A tyrosine on a helix of the endoribonuclease YoeB from Oribacterium sinus lay at the heart of the site addressed by this nanobody. It was flanked by a β-strand bearing hydrophobic side chains and by a helical stretch rich in carboxylates.

Target sequence: MYELKFTKQASKDYKKALQSNLKDIFEKILDELEQNPYQPPTEKLLGYPIPTFSKRVNIKHRIVYNVDNENNVVKILSMWSHYETI

Starting nanobody: QVQLVESGGGLVQAGGSLRLSCGASGTTFAFDVMGWYRQASGKQRELVASINIDGTTEYADSVKGRFTISRDNAKNTVYLQMNSLKPEDTAVYYCKAHRIEGLILKKYWGQGTQVTVSS

A model of the two together, with the target as the first chain:
Amino acid sequence: MYELKFTKQASKDYKKALQSNLKDIFEKILDELEQNPYQPPTEKLLGYPIPTFSKRVNIKHRIVYNVDNENNVVKILSMWSHYETI
Amino acid sequence: QVQLVESGGGLVQAGGSLRLSCGASGTTFAFDVMGWYRQASGKQRELVASINIDGTTEYADSVKGRFTISRDNAKNTVYLQMNSLKPEDTAVYYCKAHRIEGLILKKYWGQGTQVTVSS
Repeated sequence: MYELKFTKQASKDYKKALQSNLKDIFEKILDELEQNPYQPPTEKLLGYPIPTFSKRVNIKHRIVYNVDNENNVVKILSMWSHYETI
Repeated sequence: QVQLVESGGGLVQAGGSLRLSCGASGTTFAFDVMGWYRQASGKQRELVASINIDGTTEYADSVKGRFTISRDNAKNTVYLQMNSLKPEDTAVYYCKAHRIEGLILKKYWGQGTQVTVSS
């Protein structure tokens, strides 16, 4: 349904995720985002010009993405960053 | 146009072996991940094995020690060596490959090949 686009940072994060013990969890969440980026649980992040969300992978990792409903695109902004530094 | 073509399925007796192959056409660039999924009648599709471009592998618990995944990046081909086959391995086996291209995740599926293990 939705096309997944990546920032350069998110592309690097994806390659890290593939080489980690979290590969299956990341792949499952990316599949969910393709089908429904609004499916709970997800946290809407305030202060962004377009709708931006965070899905928790575990206690350390999150996938941060925004949604362009006009073009049916989910843009992955990061997927390895620790949330505590934002 | 990228296409994945599976081969090597068929009928085999329990305890036997099969080797599945999946070749990609329409591209010369390697995939980030290639793998095999299976779907038995009336069940959900499940991961059997996957292999990253660097050779790192993952296996479903039900096939560990019996199945071996490998890939030839120069040929854009993934293989599944299936040994000690059981009737419960009977399913349609699907090849999947994906990569990021132009910052977009592109996913490809084969049409499937039937594997039937008789007792």

All structures and effects on binding described here came from computation, not experiment. In the starting model, target Tyr14 and Phe6 formed a platform for binder Ile100 and Leu105, while the CDR3 backbone paired with the target strand at Leu4 and Phe6. CDR2 met target Leu18, Lys23 and Asp24. Each candidate was made from the running best, initially this starting design, and compared with it.

The first candidate, Lys107→Ala in CDR3, was predicted to weaken binding. The lysine had formed salt bridges with target Asp31 and Glu34 and rested against the latter. Alanine offers neither charge nor reach, and the variant could not be placed reliably on the target, suggesting that this ion pairing helped anchor the loop.

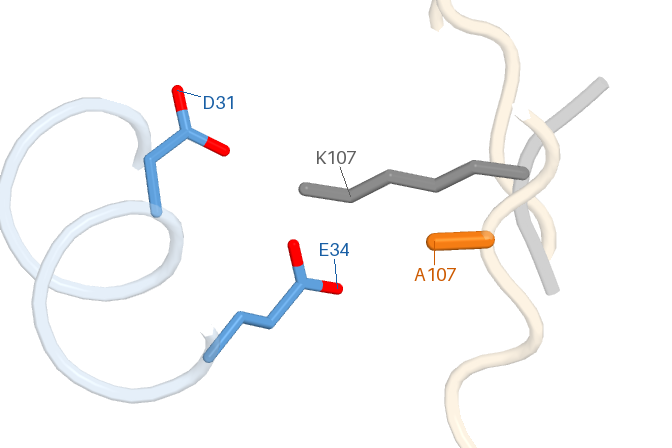
Lys107→Ala beside target Asp31 and Glu34, with the old side chain in gray, the new one in orange and target residues in blue. Only one of the repeated predictions is pictured each time, with dashes for its possible hydrogen bonds; the text goes by what most predictions agree on, which may be fewer bonds.

Predicted affinity fell with Leu105→Gly. This CDR3 leucine had packed against target Leu4, Phe6 and Tyr14 while its backbone hydrogen-bonded to that of Leu4. No dependable model of the complex emerged. Glycine can still make backbone bonds, so the likely costs were lost hydrophobic surface and added flexibility.

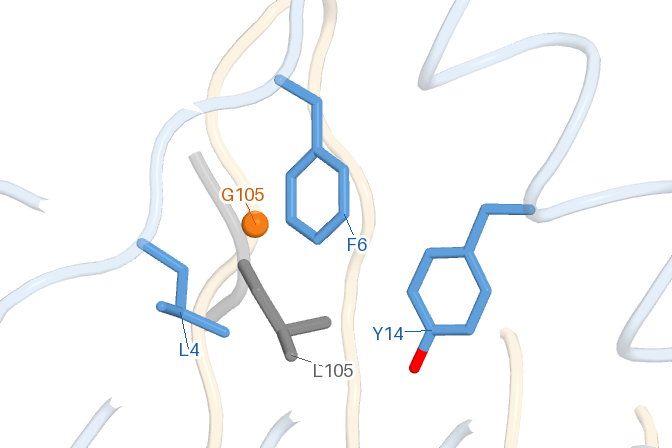
Leu105→Gly with target Leu4, Phe6 and Tyr14.

Asn52→Gln, in CDR2, gave a poorer predicted binder. The asparagine had hydrogen-bonded to target Lys23 and to the backbone of target Leu18. Glutamine carries the same amide one methylene farther out, which may have spoiled that geometry, although the variant's binding mode was too uncertain to show it.

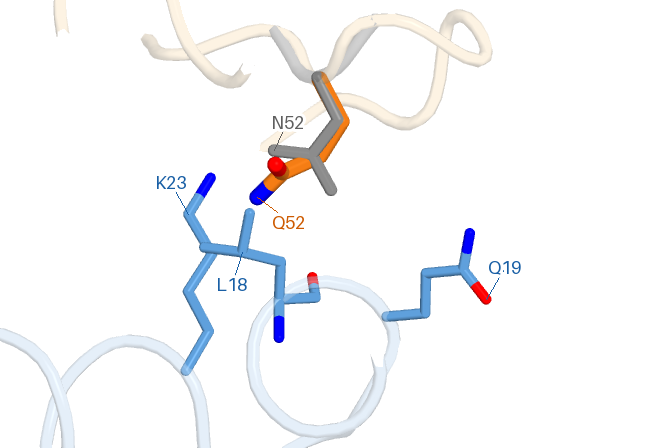
Asn52→Gln, laid onto the earlier design's pose, with target Leu18, Gln19 and Lys23.

The double mutation Ser50→Tyr/His98→Lys was predicted to be deleterious. Ser50 in CDR2 had hydrogen-bonded to target Lys23, and His98 in CDR3 to target Tyr14 and Glu27. A bulky ring or a long cationic chain could each have upset these contacts, but the complex was poorly defined and neither mutation could be singled out.

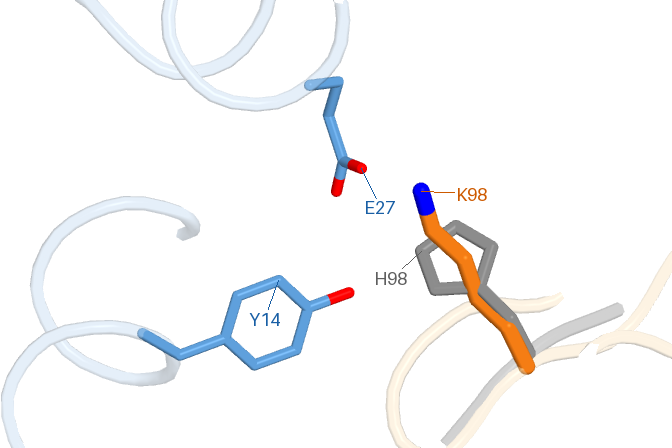
His98→Lys with target Tyr14 and Glu27.

Glu58→Gly in CDR2 was predicted to strengthen binding, and this candidate became the running best. The glutamate had held a negative charge close to target Asp24, whereas glycine only grazed Lys23 and Asp24. Relief of that repulsion was the simplest explanation. Elsewhere, binder Lys96 gained a salt bridge to target Asp31, and binder Asn52 and His98 settled against target Leu18 and Tyr14, respectively. Binder Asp32 lost its salt bridge to target Lys15, and His98 its hydrogen bond to target Glu27.

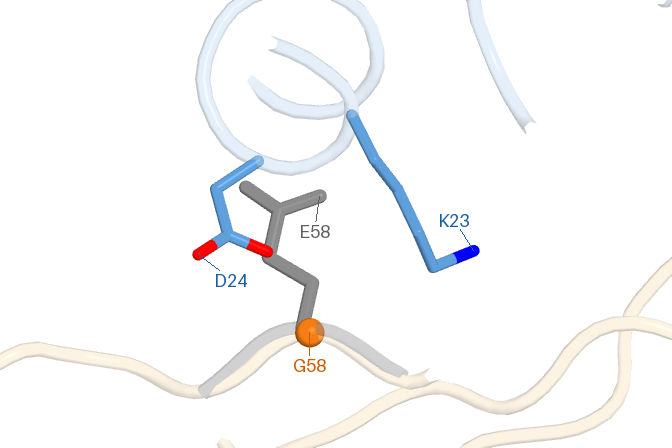
Glu58→Gly near target Lys23 and Asp24, with the old binder laid onto the new pose.

Thr56→Val was predicted to be neutral and was not retained. Both side chains merely brushed the target around Leu18, Gln19 and Lys23, so the hydroxyl of this CDR2 threonine probably mattered little. Changes elsewhere may have balanced out: binder Ser50 and His98 gained hydrogen bonds to target Asp24 and Glu27, respectively, while binder Asn52 lost its bond to target Lys23.

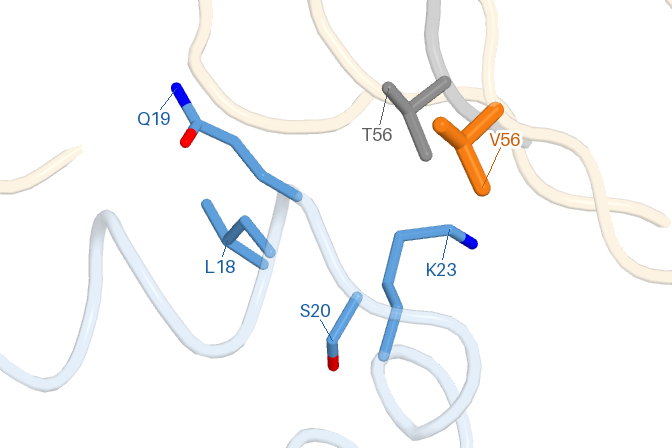
Thr56→Val with target Leu18, Gln19, Ser20 and Lys23.

With Val33→Tyr/Ile100→Leu, predicted affinity rose, and both mutations joined Gly58 in the running best. In CDR1, valine had packed against target Leu18; tyrosine kept that contact, reached Glu27 and hydrogen-bonded to Asp24. In CDR3, leucine covered target Phe6, Ser11 and Tyr14 as isoleucine had. Binder Asp32 gained a hydrogen bond to target Tyr14, and binder Leu47 and Ser50 engaged target Asp24, while binder Asn52 and Asp54 lost hydrogen bonds. The tyrosine's greater reach was a plausible cause, but neither mutation was tested alone.

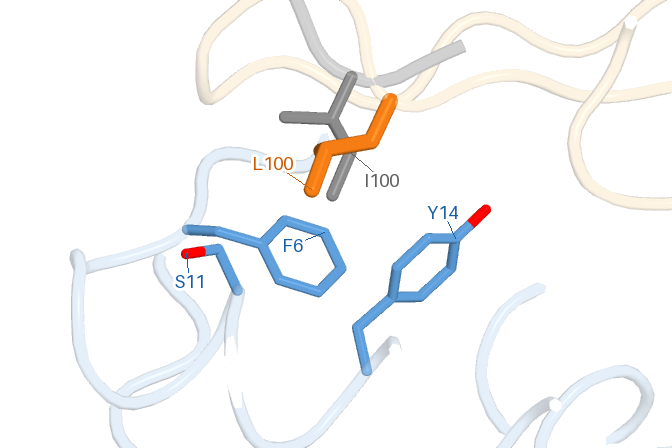
Ile100→Leu with target Phe6, Ser11 and Tyr14.

Ser50→Arg/Thr56→Gln was predicted to diminish binding sharply. Serine's hydrogen bonds to target Lys23 and Asp24 gave way to an arginine salt bridge with Asp24, while binder residue 56 stayed peripheral. The nanobody shifted, gaining contacts with target Asp31 and Lys23, but binder Tyr33 lost its hold on target Leu18 and Asp24, and binder Leu47 no longer lay against Asp24. Arginine may have been too large for the space, though its effect was not isolated.

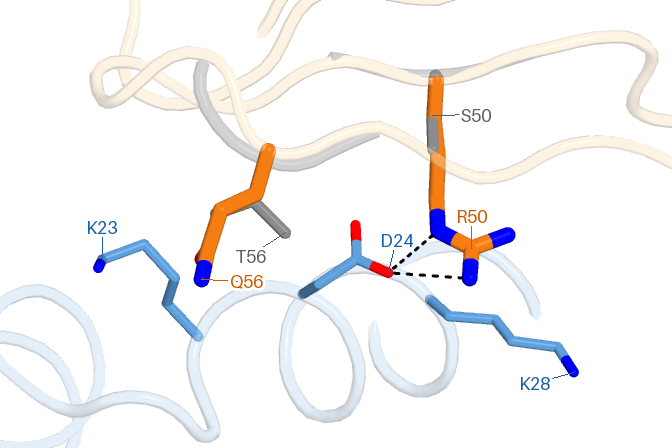
Ser50→Arg/Thr56→Gln near target Lys23, Asp24 and Lys28, with the old binder laid onto the new pose.

His98→Leu produced a better predicted binder and was carried forward. In the preceding running best, the histidine had both hydrogen-bonded to and packed against target Tyr14 and Glu27. Leucine kept only the packing with Glu27, but the binder's framework Tyr37 now hydrogen-bonded to that residue. Binder Tyr33 and Leu105 gained packing with target Lys23 and Leu30, respectively, although binder Lys107 lost a salt bridge to Glu27. A closer fit of the surrounding residues apparently outweighed the polar contacts surrendered.

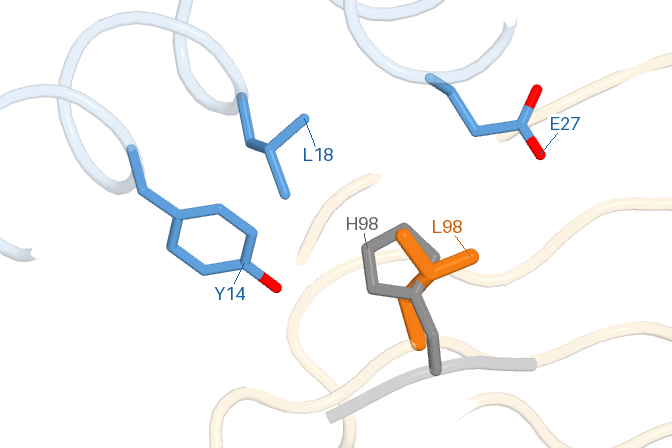
His98→Leu with target Tyr14, Leu18 and Glu27.

On the mutation Leu100→Val, predicted affinity fell steeply. Valine still touched target Phe6 and Tyr14 but no longer packed against Ser11, and binder Leu103 lost its packing with Phe6. The shorter side chain probably left this hydrophobic patch underfilled, although the change in contacts was modest for so large an effect.

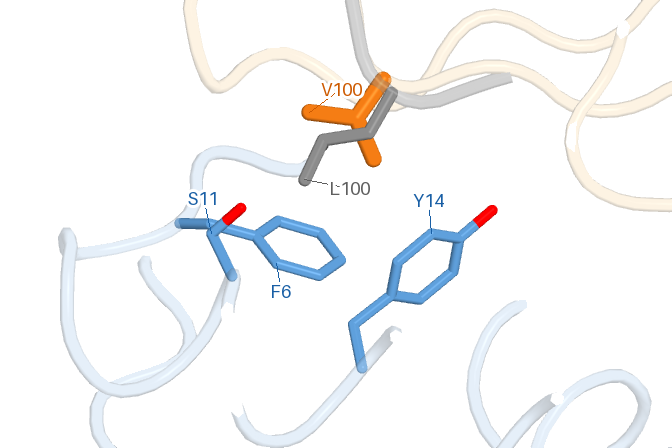
Leu100→Val with target Phe6, Ser11 and Tyr14.

Leu105→Gln was predicted to be strongly deleterious. Glutamine lay against target Phe6 and Tyr14 and hydrogen-bonded to Tyr14 and Glu34, but it gave up leucine's packing with Leu4 and Leu30 and the backbone bond to Leu4. Nearby CDR3 residues found new contacts, while binder Asp32 and Tyr37 lost their hydrogen bonds. Together with the glycine result, this suggested that a substantial nonpolar side chain here held CDR3 against the target strand.

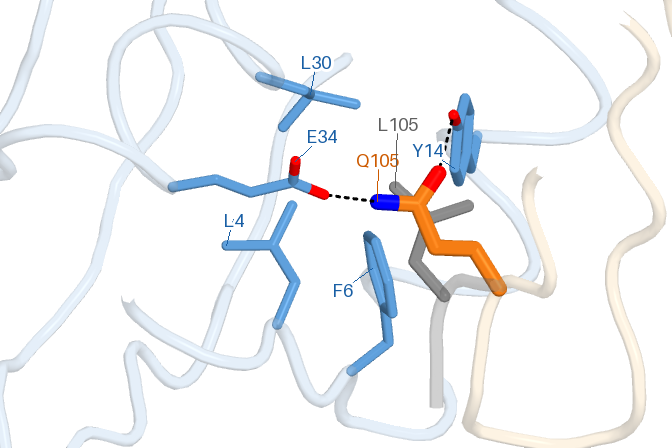
Leu105→Gln with target Leu4, Phe6, Tyr14, Leu30 and Glu34.

The Leu100→Arg candidate was a far poorer predicted binder. Leucine had nestled among target Phe6, Ser11 and Tyr14, whereas no credible arrangement was found with arginine. Burying a long, charged side chain on this largely nonpolar surface was presumably costly. Read alongside valine, the result implied that both size and hydrophobicity counted here.

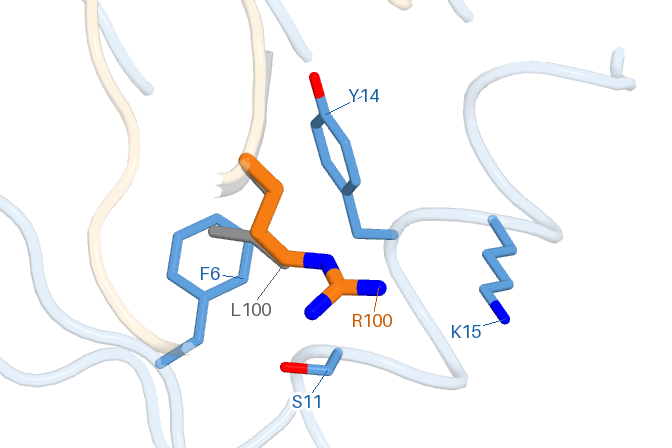
Leu100→Arg with target Phe6, Ser11, Tyr14 and Lys15.

Asp54→Thr in CDR2 was predicted to boost binding and entered the running best. Aspartate had made only glancing contact with target Gln19. Threonine packed against it, as did the neighboring binder Ile53. An uncharged side chain with a methyl group sheds water more easily than a carboxylate, which may have let the loop settle on the helix.

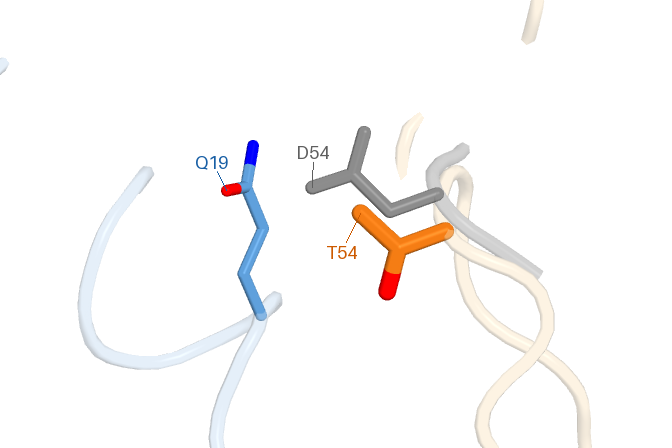
Asp54→Thr beside target Gln19.

Asn52→Tyr/Leu103→Ser was predicted to weaken binding greatly. Tyrosine packed against target Leu18, Lys23 and Asp24 and made new hydrogen bonds, but asparagine's bond to the Leu18 backbone disappeared. Binder Tyr33 also lost contacts with target Lys23 and Asp24, and binder Leu47 with Asp24. In CDR3, serine preserved the backbone bond to target Phe6 but not leucine's packing there. Crowding in CDR2, the loss of hydrophobic cover or both could have been responsible.

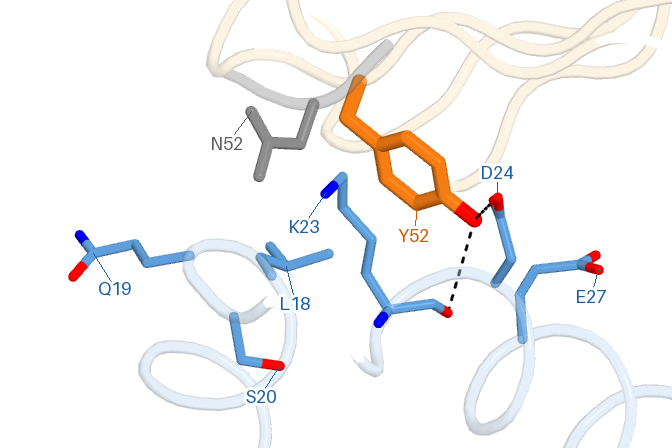
Asn52→Tyr with target Leu18, Gln19, Ser20, Lys23, Asp24 and Glu27.

Asp32→Ser/Thr57→Asp left predicted affinity essentially unchanged, and the running best stood. In CDR1, serine reproduced aspartate's hydrogen bond and packing with target Tyr14, suggesting that this contact did not require a charge. In CDR2, residue 57 lost its backbone hydrogen bond to target Lys23 and remained only loosely in touch, with no evident net cost.

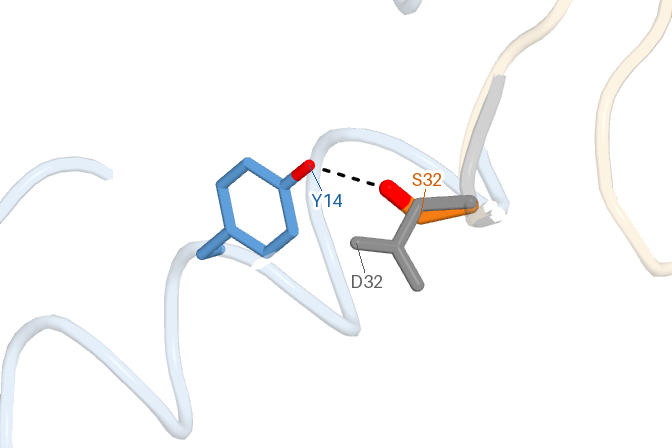
Asp32→Ser beside target Tyr14.

The pair Asp32→Met/Leu103→Phe was predicted to diminish binding. Methionine spread over target Tyr14, Lys15, Leu18 and Gln19 but lacked aspartate's hydrogen bond to Tyr14. Phenylalanine kept leucine's contacts with target Phe6 and extended to Thr7, Lys8 and Ser11. Broader contact thus brought no net benefit. The missing hydrogen bond may have contributed, but the contacts did not settle the cause.

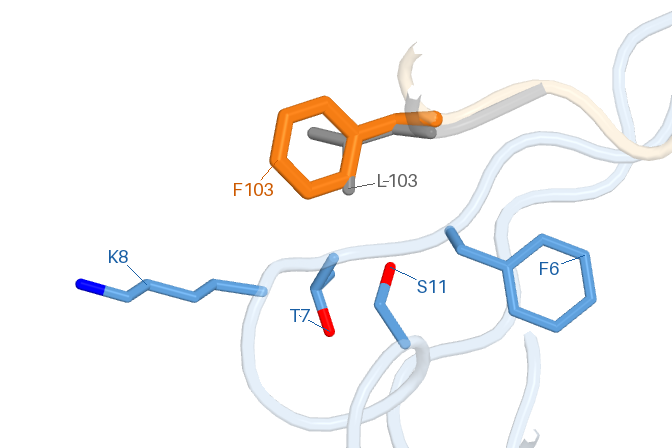
Leu103→Phe with target Phe6, Thr7, Lys8 and Ser11.

Ile51→Leu in CDR2 was predicted to be neutral and was not adopted. Either isomer scarcely reached target Lys23, so the exchange probably altered little that the target could sense.

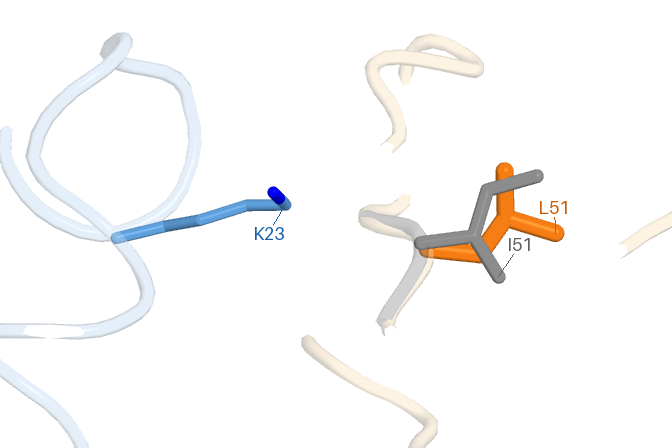
Ile51→Leu near target Lys23.

The best design overall carried Val33→Tyr/Asp54→Thr/Glu58→Gly/His98→Leu/Ile100→Leu. It was a far better predicted binder than the starting nanobody, and its interface was modelled with confidence.

Final sequence: QVQLVESGGGLVQAGGSLRLSCGASGTTFAFDYMGWYRQASGKQRELVASINITGTTGYADSVKGRFTISRDNAKNTVYLQMNSLKPEDTAVYYCKALRLEGLILKKYWGQGTQVTVSS

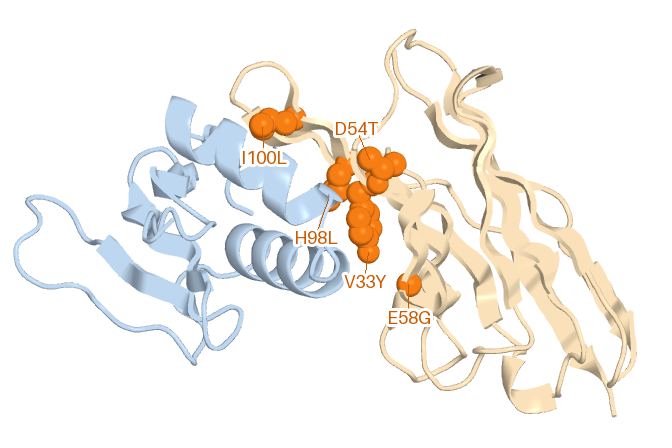
The whole final complex, with the target in pale blue, the binder in pale orange and the side chains that differ from the start as orange spheres.

The predictions favored a hydrophobic CDR3 laid along the target strand, with the backbones of binder residues 103 and 105 paired to target Phe6 and Leu4. Leucine suited binder positions 100 and 105, where it covered target Phe6 and Tyr14; the smaller, polar or charged replacements tried all lowered predicted affinity. Leucine was also preferred to histidine at binder position 98. Beside this core, target Glu27, Asp31 and Glu34 were matched by binder Lys96 and Lys107, with the alanine mutation supporting a positive charge at 107.

Around target Leu18, Gln19, Lys23 and Asp24, the favored binder had asparagine at 52, threonine at 54 and no carboxylate at 58. On the weaker evidence of paired mutations, it also had tyrosine at 33, a small serine at 50, leucine at 103 and a short hydrogen-bonding residue at 32 facing target Tyr14. The predictions argued against placing negative charge beside target Asp24, enlarging binder residues 50 and 52, or trading the hydrophobic fit around target Tyr14 for additional hydrogen bonds.